Sequence changes in a nanobody against the bacillithiol system redox-active protein YtxJ

The target is the bacillithiol system redox-active protein YtxJ from a Planctomycetota bacterium; the sequence shown may be one domain of it.

Target sequence: MTDNVDLPRLSSSEELAGLLELSRERPVMIFKHSTRCPISSFAEREFMDYVPAAAARGVHCVMVLVVEDRQLSLELAEALGVRHQSPQAILVKDRVAAWNDSHERVTSSALERAEAG

Starting nanobody: QVQLVESGGGLVQAGGSLRLSCTASGRTSSIYNMAWFRQAPGKEREFLATVWVSYGSTYYMDSVKGRFTISRDKGKNTVYLQMDSLKPEDTAVYYCTAKEASYYGKEYWGQGTQVTVSS

Predicted complex (target, then binder):
């Protein structure tokens, strides 16, 4: 069911700037994933389960690989004023972080509640 | 895999216009966005504009906003860059790019097309 989930990787500062502007049009849900952290694997599965329905509702979902793209991950934290954590999900609306959570609290239901609220 | 071919470059006088085209072929159904970059001699590559293919939303760098327009023809897998009010400073090789929707996916680059703006 989740094998072909479309979840692009954010890989540059220009893409980040573009996502912030896109957040004026539609909610952006960012997932920060660590390939070296077992808790991040659980959160990744939860996020991937959330993505298809969220995309159908018009939410733009992206992934940041915090080890491979460390500098970008830190730029994101600074731009949004959200302390860097991983795993971490951040909801962006109108260029600002409207919500974030991390670790075991990144679940499909938490993401849905954040989106709605 | 995706192949990108740019066209439409050439020599134009300052104040003139050009329209660049970029046609994607191959496995194009997985493309997330398409974008334009440029590189002037001796300078670093510069991002210009992008379009998210599923929404049609666009984003432009301030240096070209208002003068350049990115657009897409869904039926032809083609992205355009309409460049108006061209200045000598716009002289560069222009590159088309496409990025796949998967986070393990690839980013593809065309070979580039030369644009030269004379005063």
């Amino acid at each position: 069911m989740t094998d072909n989930v479309d979840l692009p990787r954010l890989s540059s500062s220009e893409e980040l700037a573009g996502l912030l502007e896109l957040s004026r049009e539609r909610p952006v849900m960012i997932f920060k994933h660590s390939t070296r952290c077992p808790i991040s694997s659980f959160a990744e599965r939860e996020f991937m389960d959330y993505v298809p329905a969220a995309a159908a509702r018009g939410v733009h979902c992206v992934m940041v690989l915090v080890v491979e793209d460390r500098q970008l991950s830190l730029e994101l934290a600074e731009a949004l004023g959200v302390r860097h954590q991983s795993p971490q999900a951040i909801l962006v609306k109108d260029r600002v972080a409207a919500w974030n959570d991390s670790h075991e609290r990144v679940t499909s239901s938490a993401l849905e509640r954040a989106e709605a609220g | 895999q995706v192949q990108l071919v740019e066209s439409g470059g050439g020599l134009v006088q300052a104040g003139g216009s050009l329209r660049l085209s970029c046609t994607a072929s191959g496995r194009t159904s997985s493309i997330y966005n398409m974008a334009w970059f440029r590189q002037a001699p001796g300078k670093e590559r510069e991002f210009l504009a992008t379009v998210w293919v599923s929404y049609g939303s666009t984003y432009y760098m301030d240096s070209v906003k208002g003068r350049f327009t990115i657009s897409r023809d869904k039926g032809k897998n083609t992205v355009y860059l309409q460049m108006d009010s061209l200045k000598p400073e716009d002289t560069a090789v222009y590159y088309c790019t496409a990025k796949e929707a998967s986070y393990y996916g690839k980013e593809y680059w065309g070979q580039g097309t030369q644009v030269t703006v004379s005063s």

No binding has been measured here: the structures and the effects of every mutation are computed. Residues are numbered sequentially along each chain shown.

The first mutant, Y59G/S102T, pairs a change in CDR2 with one in CDR3. The modelled interface deteriorates sharply, and the starting design remains the parent. There, Y59 packs against target residues A17, G18 and E21, while S102 only grazes target L7 and P8. The mutant gets no reliable placement on the target, so its new contacts cannot be read. Glycine has no side chain to replace the tyrosine ring, which may contribute, but the two mutations are not separated.

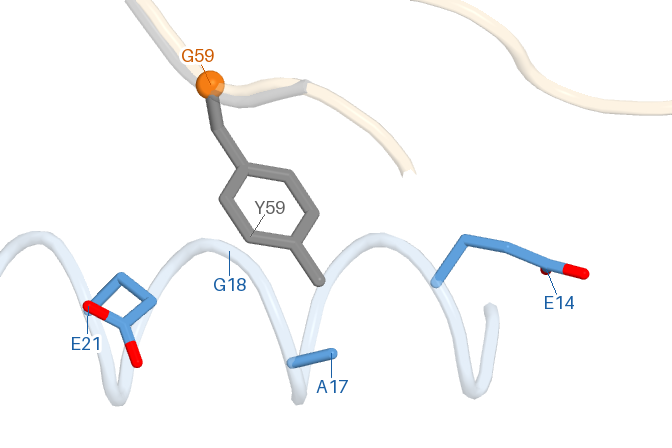
Close-up of Y59G laid onto the parent's pose, with the old side chain in gray, the new residue in orange and target residues E14, A17, G18 and E21 in blue. These views use one predicted model apiece and draw its polar contacts as dashes; the text follows the consensus of the predictions, so the two can differ.

Y32K/S102N changes CDR1 and CDR3. The modelled interface deteriorates, though less severely, and the parent is kept. Y32 packs on target P8 and H60 and hydrogen-bonds to H60. K32 gives up H60, packing instead on target D6 and P8 and forming a salt bridge with D6. N102 makes only slight contact with target M1 and L7. The new charge pair may not repay the lost aromatic contact with H60, although S102N could also play a part.

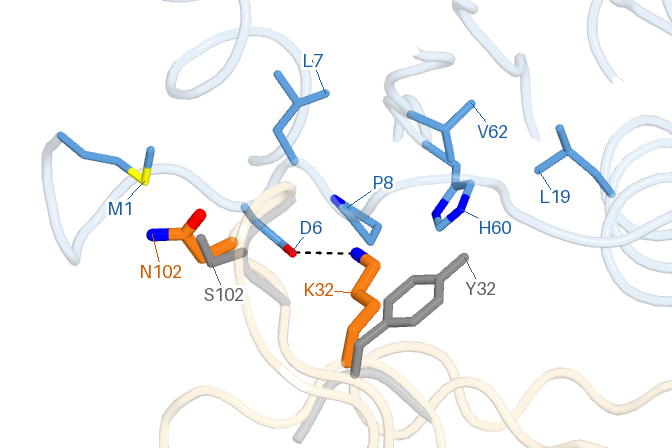
Close-up of Y32K and S102N with target residues M1, D6, L7, P8, L19, H60 and V62.

The next mutant is Y59T/Y103K, and its modelled interface deteriorates sharply; the parent does not change. Besides the Y59 contacts already described, this mutant alters Y103 in CDR3. That residue pairs backbone to backbone with target L7, packs on L7, R9, M48, M63 and L65, and hydrogen-bonds to E44. With the mutant, the binder's position is no longer predicted with confidence. Threonine is much smaller than tyrosine and may leave the A17, G18 and E21 surface poorly covered, but the share due to Y103K is unknown.

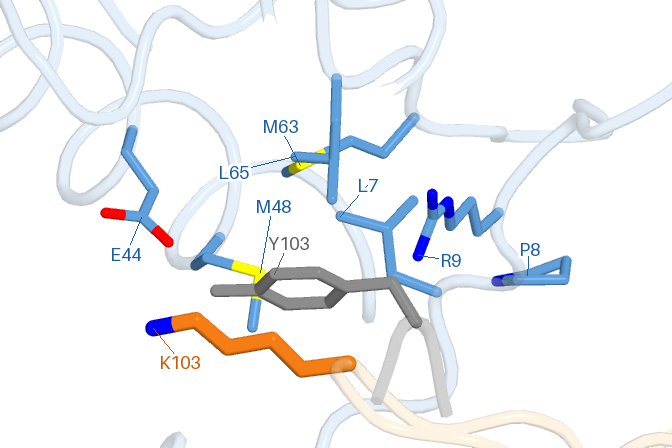
Close-up of Y103K laid onto the parent's pose, with target residues L7, P8, R9, E44, M48, M63 and L65.

W52Y is a single mutation in CDR2. The modelled interface deteriorates, so W52 stays in the parent. W52 packs on target G18 and L22; Y52 still packs on L22 and reaches H60, but no longer packs on G18. The smaller ring probably covers this patch less well, and here the effect belongs to one mutation alone.

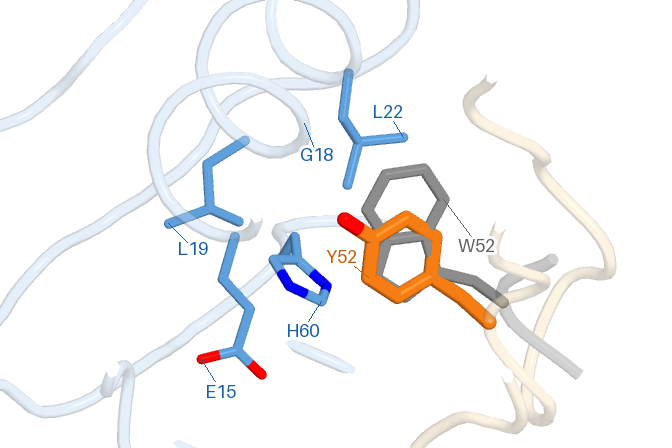
Close-up of W52Y with target residues E15, G18, L19, L22 and H60.

W52T/Y55G alters two aromatic residues of CDR2. A sharp deterioration of the modelled interface follows, and the parent stands. W52 has the contacts just given, while Y55 packs on target L22, R26 and H60 and hydrogen-bonds to H60. Neither replacement has a trustworthy pose. Both rings are gone, and the loss of aromatic surface around L22 is a likely cause, without showing which ring matters more.

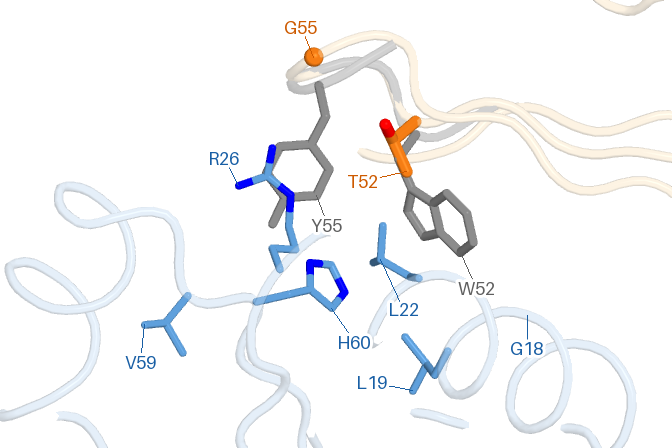
Close-up of W52T and Y55G laid onto the parent's pose, with target residues G18, L19, L22, R26, V59 and H60.

W52R tests a positive charge at the same CDR2 position. The modelled interface deteriorates sharply, and the parent is unchanged. Where W52 packs on target G18 and L22, arginine yields no dependable pose. A charged side chain is probably a poor substitute for a broad aromatic one beside the nonpolar L22.

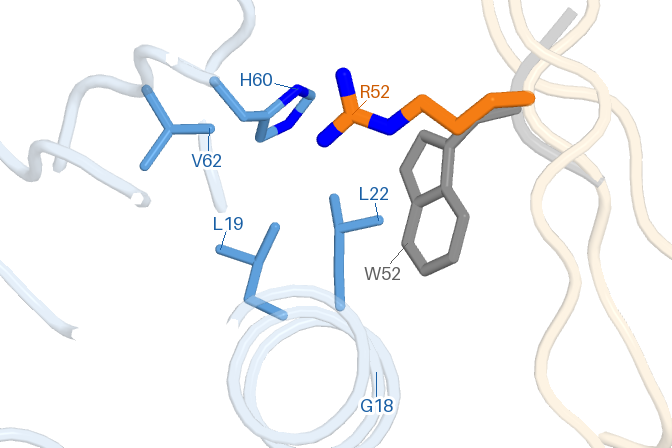
Close-up of W52R laid onto the parent's pose, with target residues G18, L19, L22, H60 and V62.

Y32R/Y55G joins a CDR1 mutation to one in CDR2. Again the modelled interface deteriorates sharply, and the parent is retained. Y32 and Y55 both pack on target H60 and hydrogen-bond to it, and the mutant's own contacts are too uncertain to interpret. Removing two tyrosines from around one histidine may be what costs most, but the pair cannot be divided.

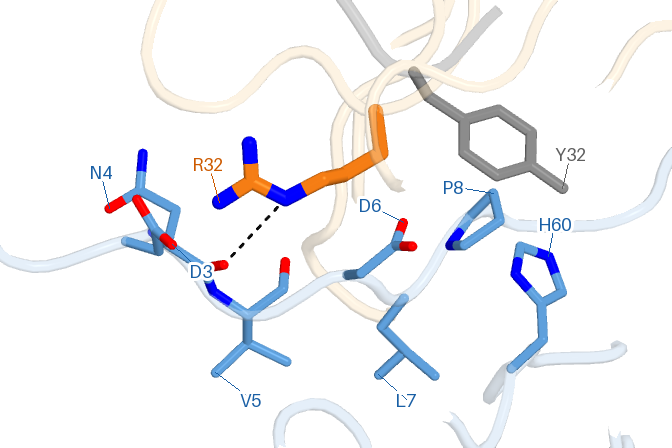
Close-up of Y32R with target residues D3, N4, V5, D6, L7, P8 and H60.

S57D is a single mutation in CDR2. The modelled interface improves, and this mutant becomes the new parent. S57 hydrogen-bonds to target E25; D57 instead forms a salt bridge with target R26 and packs on L22. Nearby, W52 adds packing on H60, while Y55 leaves H60 to pack on G58 and hydrogen-bond to the backbone of A55. The opposite charges of D57 and R26 offer a plausible reason for the gain.

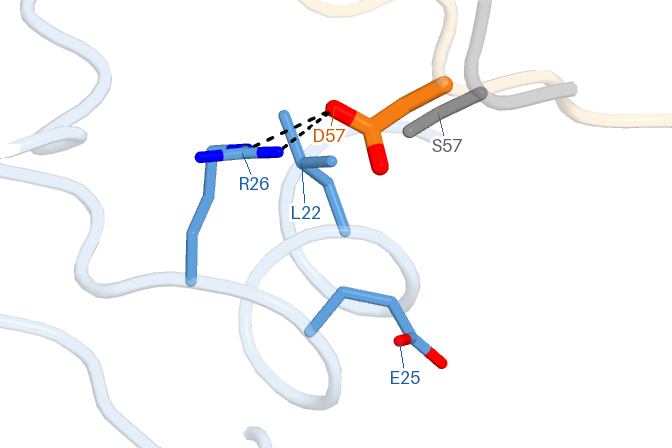
Close-up of S57D with target residues L22, E25 and R26.

D57W then replaces that aspartate with a large aromatic residue. The modelled interface deteriorates sharply, and D57 remains in the parent. The aspartate's packing on target L22 and salt bridge with R26 have no readable counterpart, because the mutant's placement is not credible. Tryptophan carries no charge to pair with R26, which probably counts against it here.

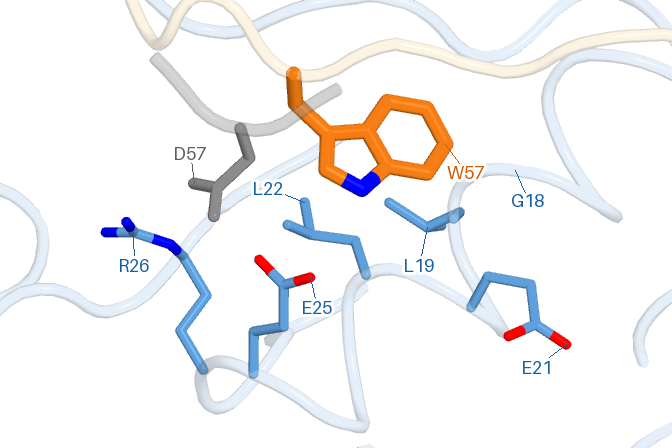
Close-up of D57W with target residues G18, L19, E21, L22, E25 and R26.

W52Y/Y103H combines mutations in CDR2 and CDR3. The modelled interface deteriorates, and the parent is kept. Y52 holds on to target L22 and H60 but loses G18. H103 keeps the backbone pairing with target L7, packs on L7, M48 and M63, and hydrogen-bonds to E44; it gives up L65, which Y104 now covers. The smaller ring at position 52 may again be a weakness, but any contribution from Y103H is hidden in the pair.

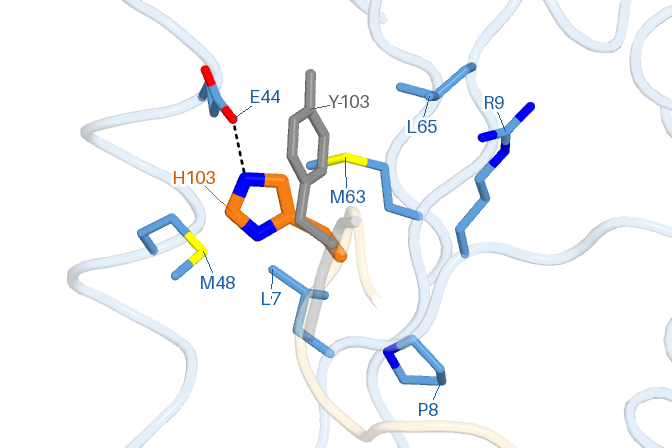
Close-up of Y103H with target residues L7, P8, R9, E44, M48, M63 and L65.

S54E/Y104R introduces two charged residues, one in CDR2 and one in CDR3. The modelled interface improves, and both mutations pass into the parent. Neither makes much direct contact: S54 lightly touches target D6 and E54 lightly touches A55, while residue 104 has no lasting target contact before or after. Elsewhere, S102 gains packing and a hydrogen bond with target D6, Y103 also packs on D6, and A101 loses its backbone pairing with L7. These contacts do not clearly explain the gain, nor which mutation brings it.

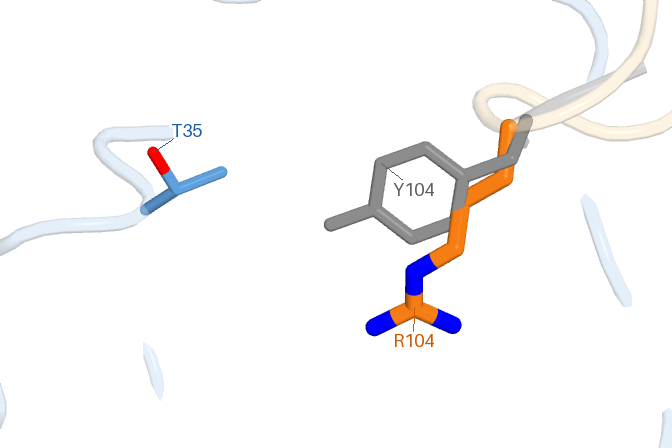
Close-up of Y104R with target residue T35.

Y55N/S102G affects CDR2 and CDR3. The modelled interface deteriorates sharply, leaving the parent as it is. Y55 packs on target R26 and G58 and hydrogen-bonds to the backbone of A55, while S102 packs on and hydrogen-bonds to D6. No convincing pose survives. Asparagine is polar but lacks an aromatic ring, a possible reason for the loss; glycine also removes the serine's side chain, so the cause stays shared.

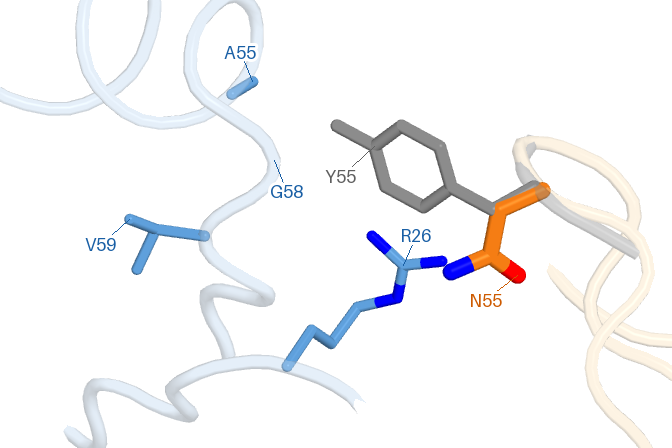
Close-up of Y55N laid onto the parent's pose, with target residues R26, A55, G58 and V59.

Y55D/Y59V replaces two CDR2 tyrosines. The outcome is a sharp deterioration of the modelled interface, and the parent holds. Y55 has the contacts just described, and Y59 still packs on target A17, G18 and E21. The mutant cannot be positioned with any certainty. Neither new side chain is aromatic, and the lost ring surface may be to blame, though the two positions are not tested apart.

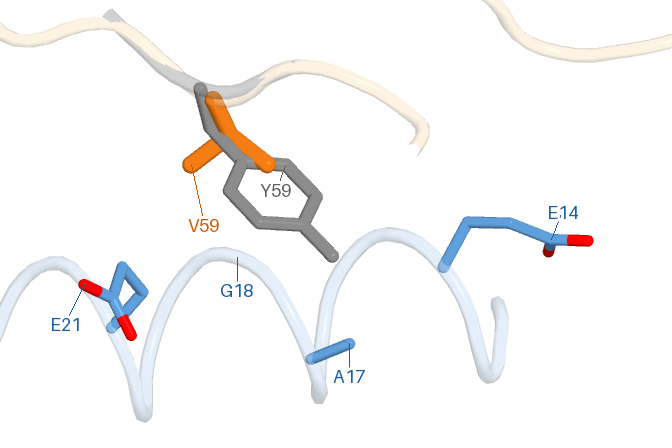
Close-up of Y59V laid onto the parent's pose, with target residues E14, A17, G18 and E21.

Y103P is a single mutation in CDR3. The modelled interface deteriorates, and the parent keeps Y103. In this parent, Y103 packs on target D6, R9, M63 and L65, pairs through its backbone with L7 and hydrogen-bonds to E44. P103 is left with packing on L7 and M63. S102 also loses its contacts with D6, while A101 now packs there. Proline has no polar side-chain group to engage E44, which may account for part of the loss.

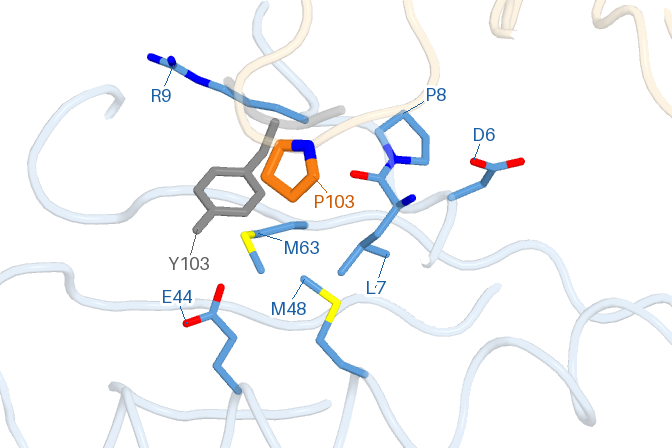
Close-up of Y103P with target residues D6, L7, P8, R9, E44, M48 and M63.

W52F places a smaller aromatic residue in CDR2. The modelled interface deteriorates sharply, so the parent retains W52. Its packing on target G18, L22 and H60 gives way to an unreliable placement. Phenylalanine offers less surface than tryptophan, but the contacts do not explain why it fares worse than tyrosine does at this position.

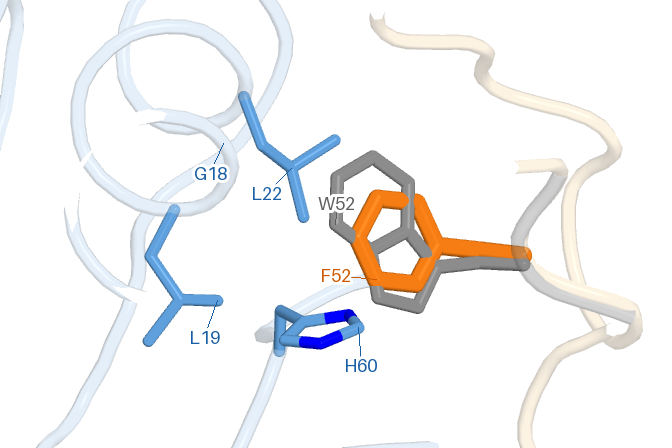
Close-up of W52F with target residues G18, L19, L22 and H60.

S102T/Y103R changes two neighbours in CDR3. The modelled interface improves, and the mutant becomes the parent. T102 gives up the D6 contacts of S102 and pairs backbone to backbone with target R9. R103 forms a salt bridge with target E44, packs on M63 and makes a hydrogen bond to R9 through its own backbone; the tyrosine's contacts with D6, L7 and L65 disappear. K99 also packs on target E15. The charge pairing with E44 is a reasonable explanation, but S102T may share in the gain.

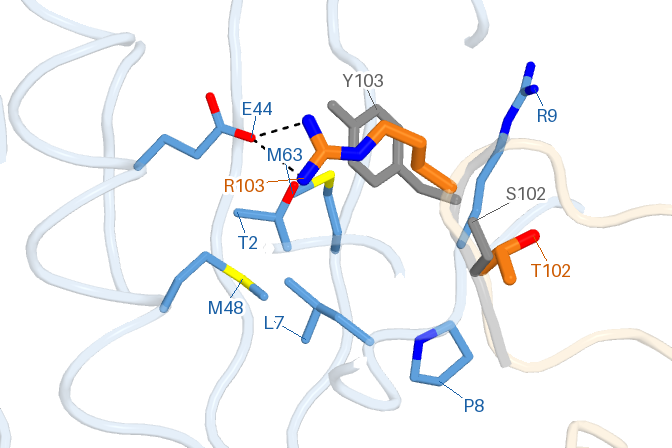
Close-up of Y103R and S102T with target residues T2, L7, P8, R9, E44, M48 and M63.

D57S/R103Y returns two positions to their starting residues while the parent's other mutations stay. The modelled interface deteriorates sharply, and the parent is preserved. S57 hydrogen-bonds to target E25 in place of the salt bridge with R26. Y103 recovers its backbone pairing with L7, its packing on R9, M63 and L65, and a hydrogen bond to E44. Y55 returns to L22 and H60, and W52 loses H60. Two salt bridges vanish together, which may explain the size of the drop but not how it divides.

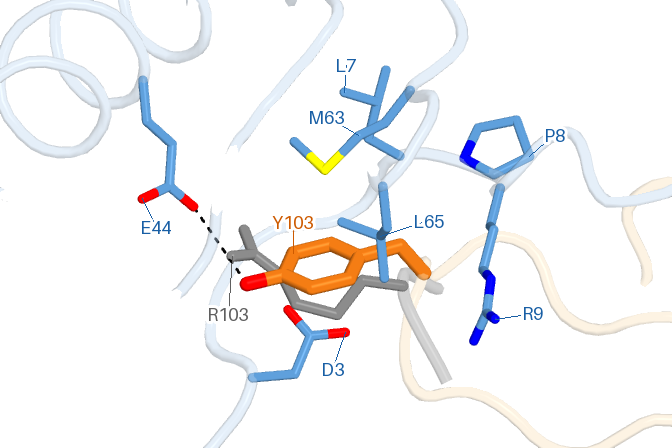
Close-up of R103Y with target residues D3, L7, P8, R9, E44, M63 and L65.

The overall best design is therefore the S102T/Y103R mutant, which carries S54E, S57D, S102T, Y103R and Y104R relative to the start. Its modelled interface is far better than that of the starting design.

Final design: QVQLVESGGGLVQAGGSLRLSCTASGRTSSIYNMAWFRQAPGKEREFLATVWVEYGDTYYMDSVKGRFTISRDKGKNTVYLQMDSLKPEDTAVYYCTAKEATRRGKEYWGQGTQVTVSS

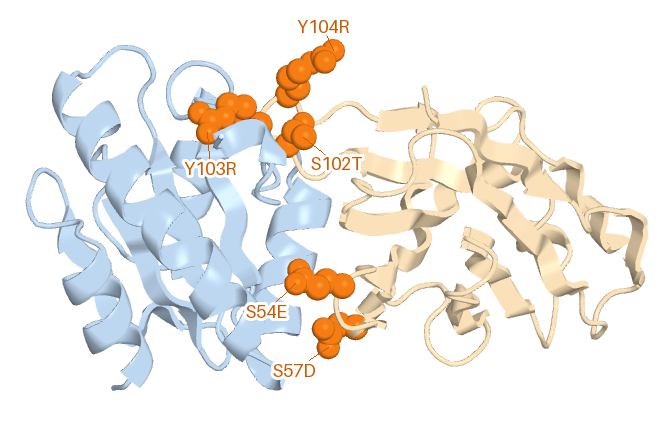
The whole final complex, with the target in pale blue, the binder in pale orange and the side chains that differ from the start as orange spheres.

For this target, the predictions favor a broad aromatic surface in CDR2 with charges placed to match those opposite. Position 52 calls for tryptophan against target G18, L22 and H60: tyrosine, phenylalanine and arginine each do worse alone. Tyrosine is favored at 55, near R26, A55 and G58, and at 59, against A17, G18 and E21. Every replacement at these two fares far worse, but always alongside another mutation. Y32, beside P8 and H60, also looks worth keeping, with the same reservation about lysine and arginine.

Position 57 favors aspartate, which can pair with target R26; tryptophan is best avoided there. At 103, arginine facing E44 is favored together with T102, while proline is disfavored; lysine and histidine are tested only in pairs. K99 forms a salt bridge with target E15 and is never varied, so keeping it is a cautious choice. Binder E107 lies close to E15 with the same charge, which argues against adding more acidic residues nearby. The benefit of S54E/Y104R remains unexplained and is best treated as a property of the pair.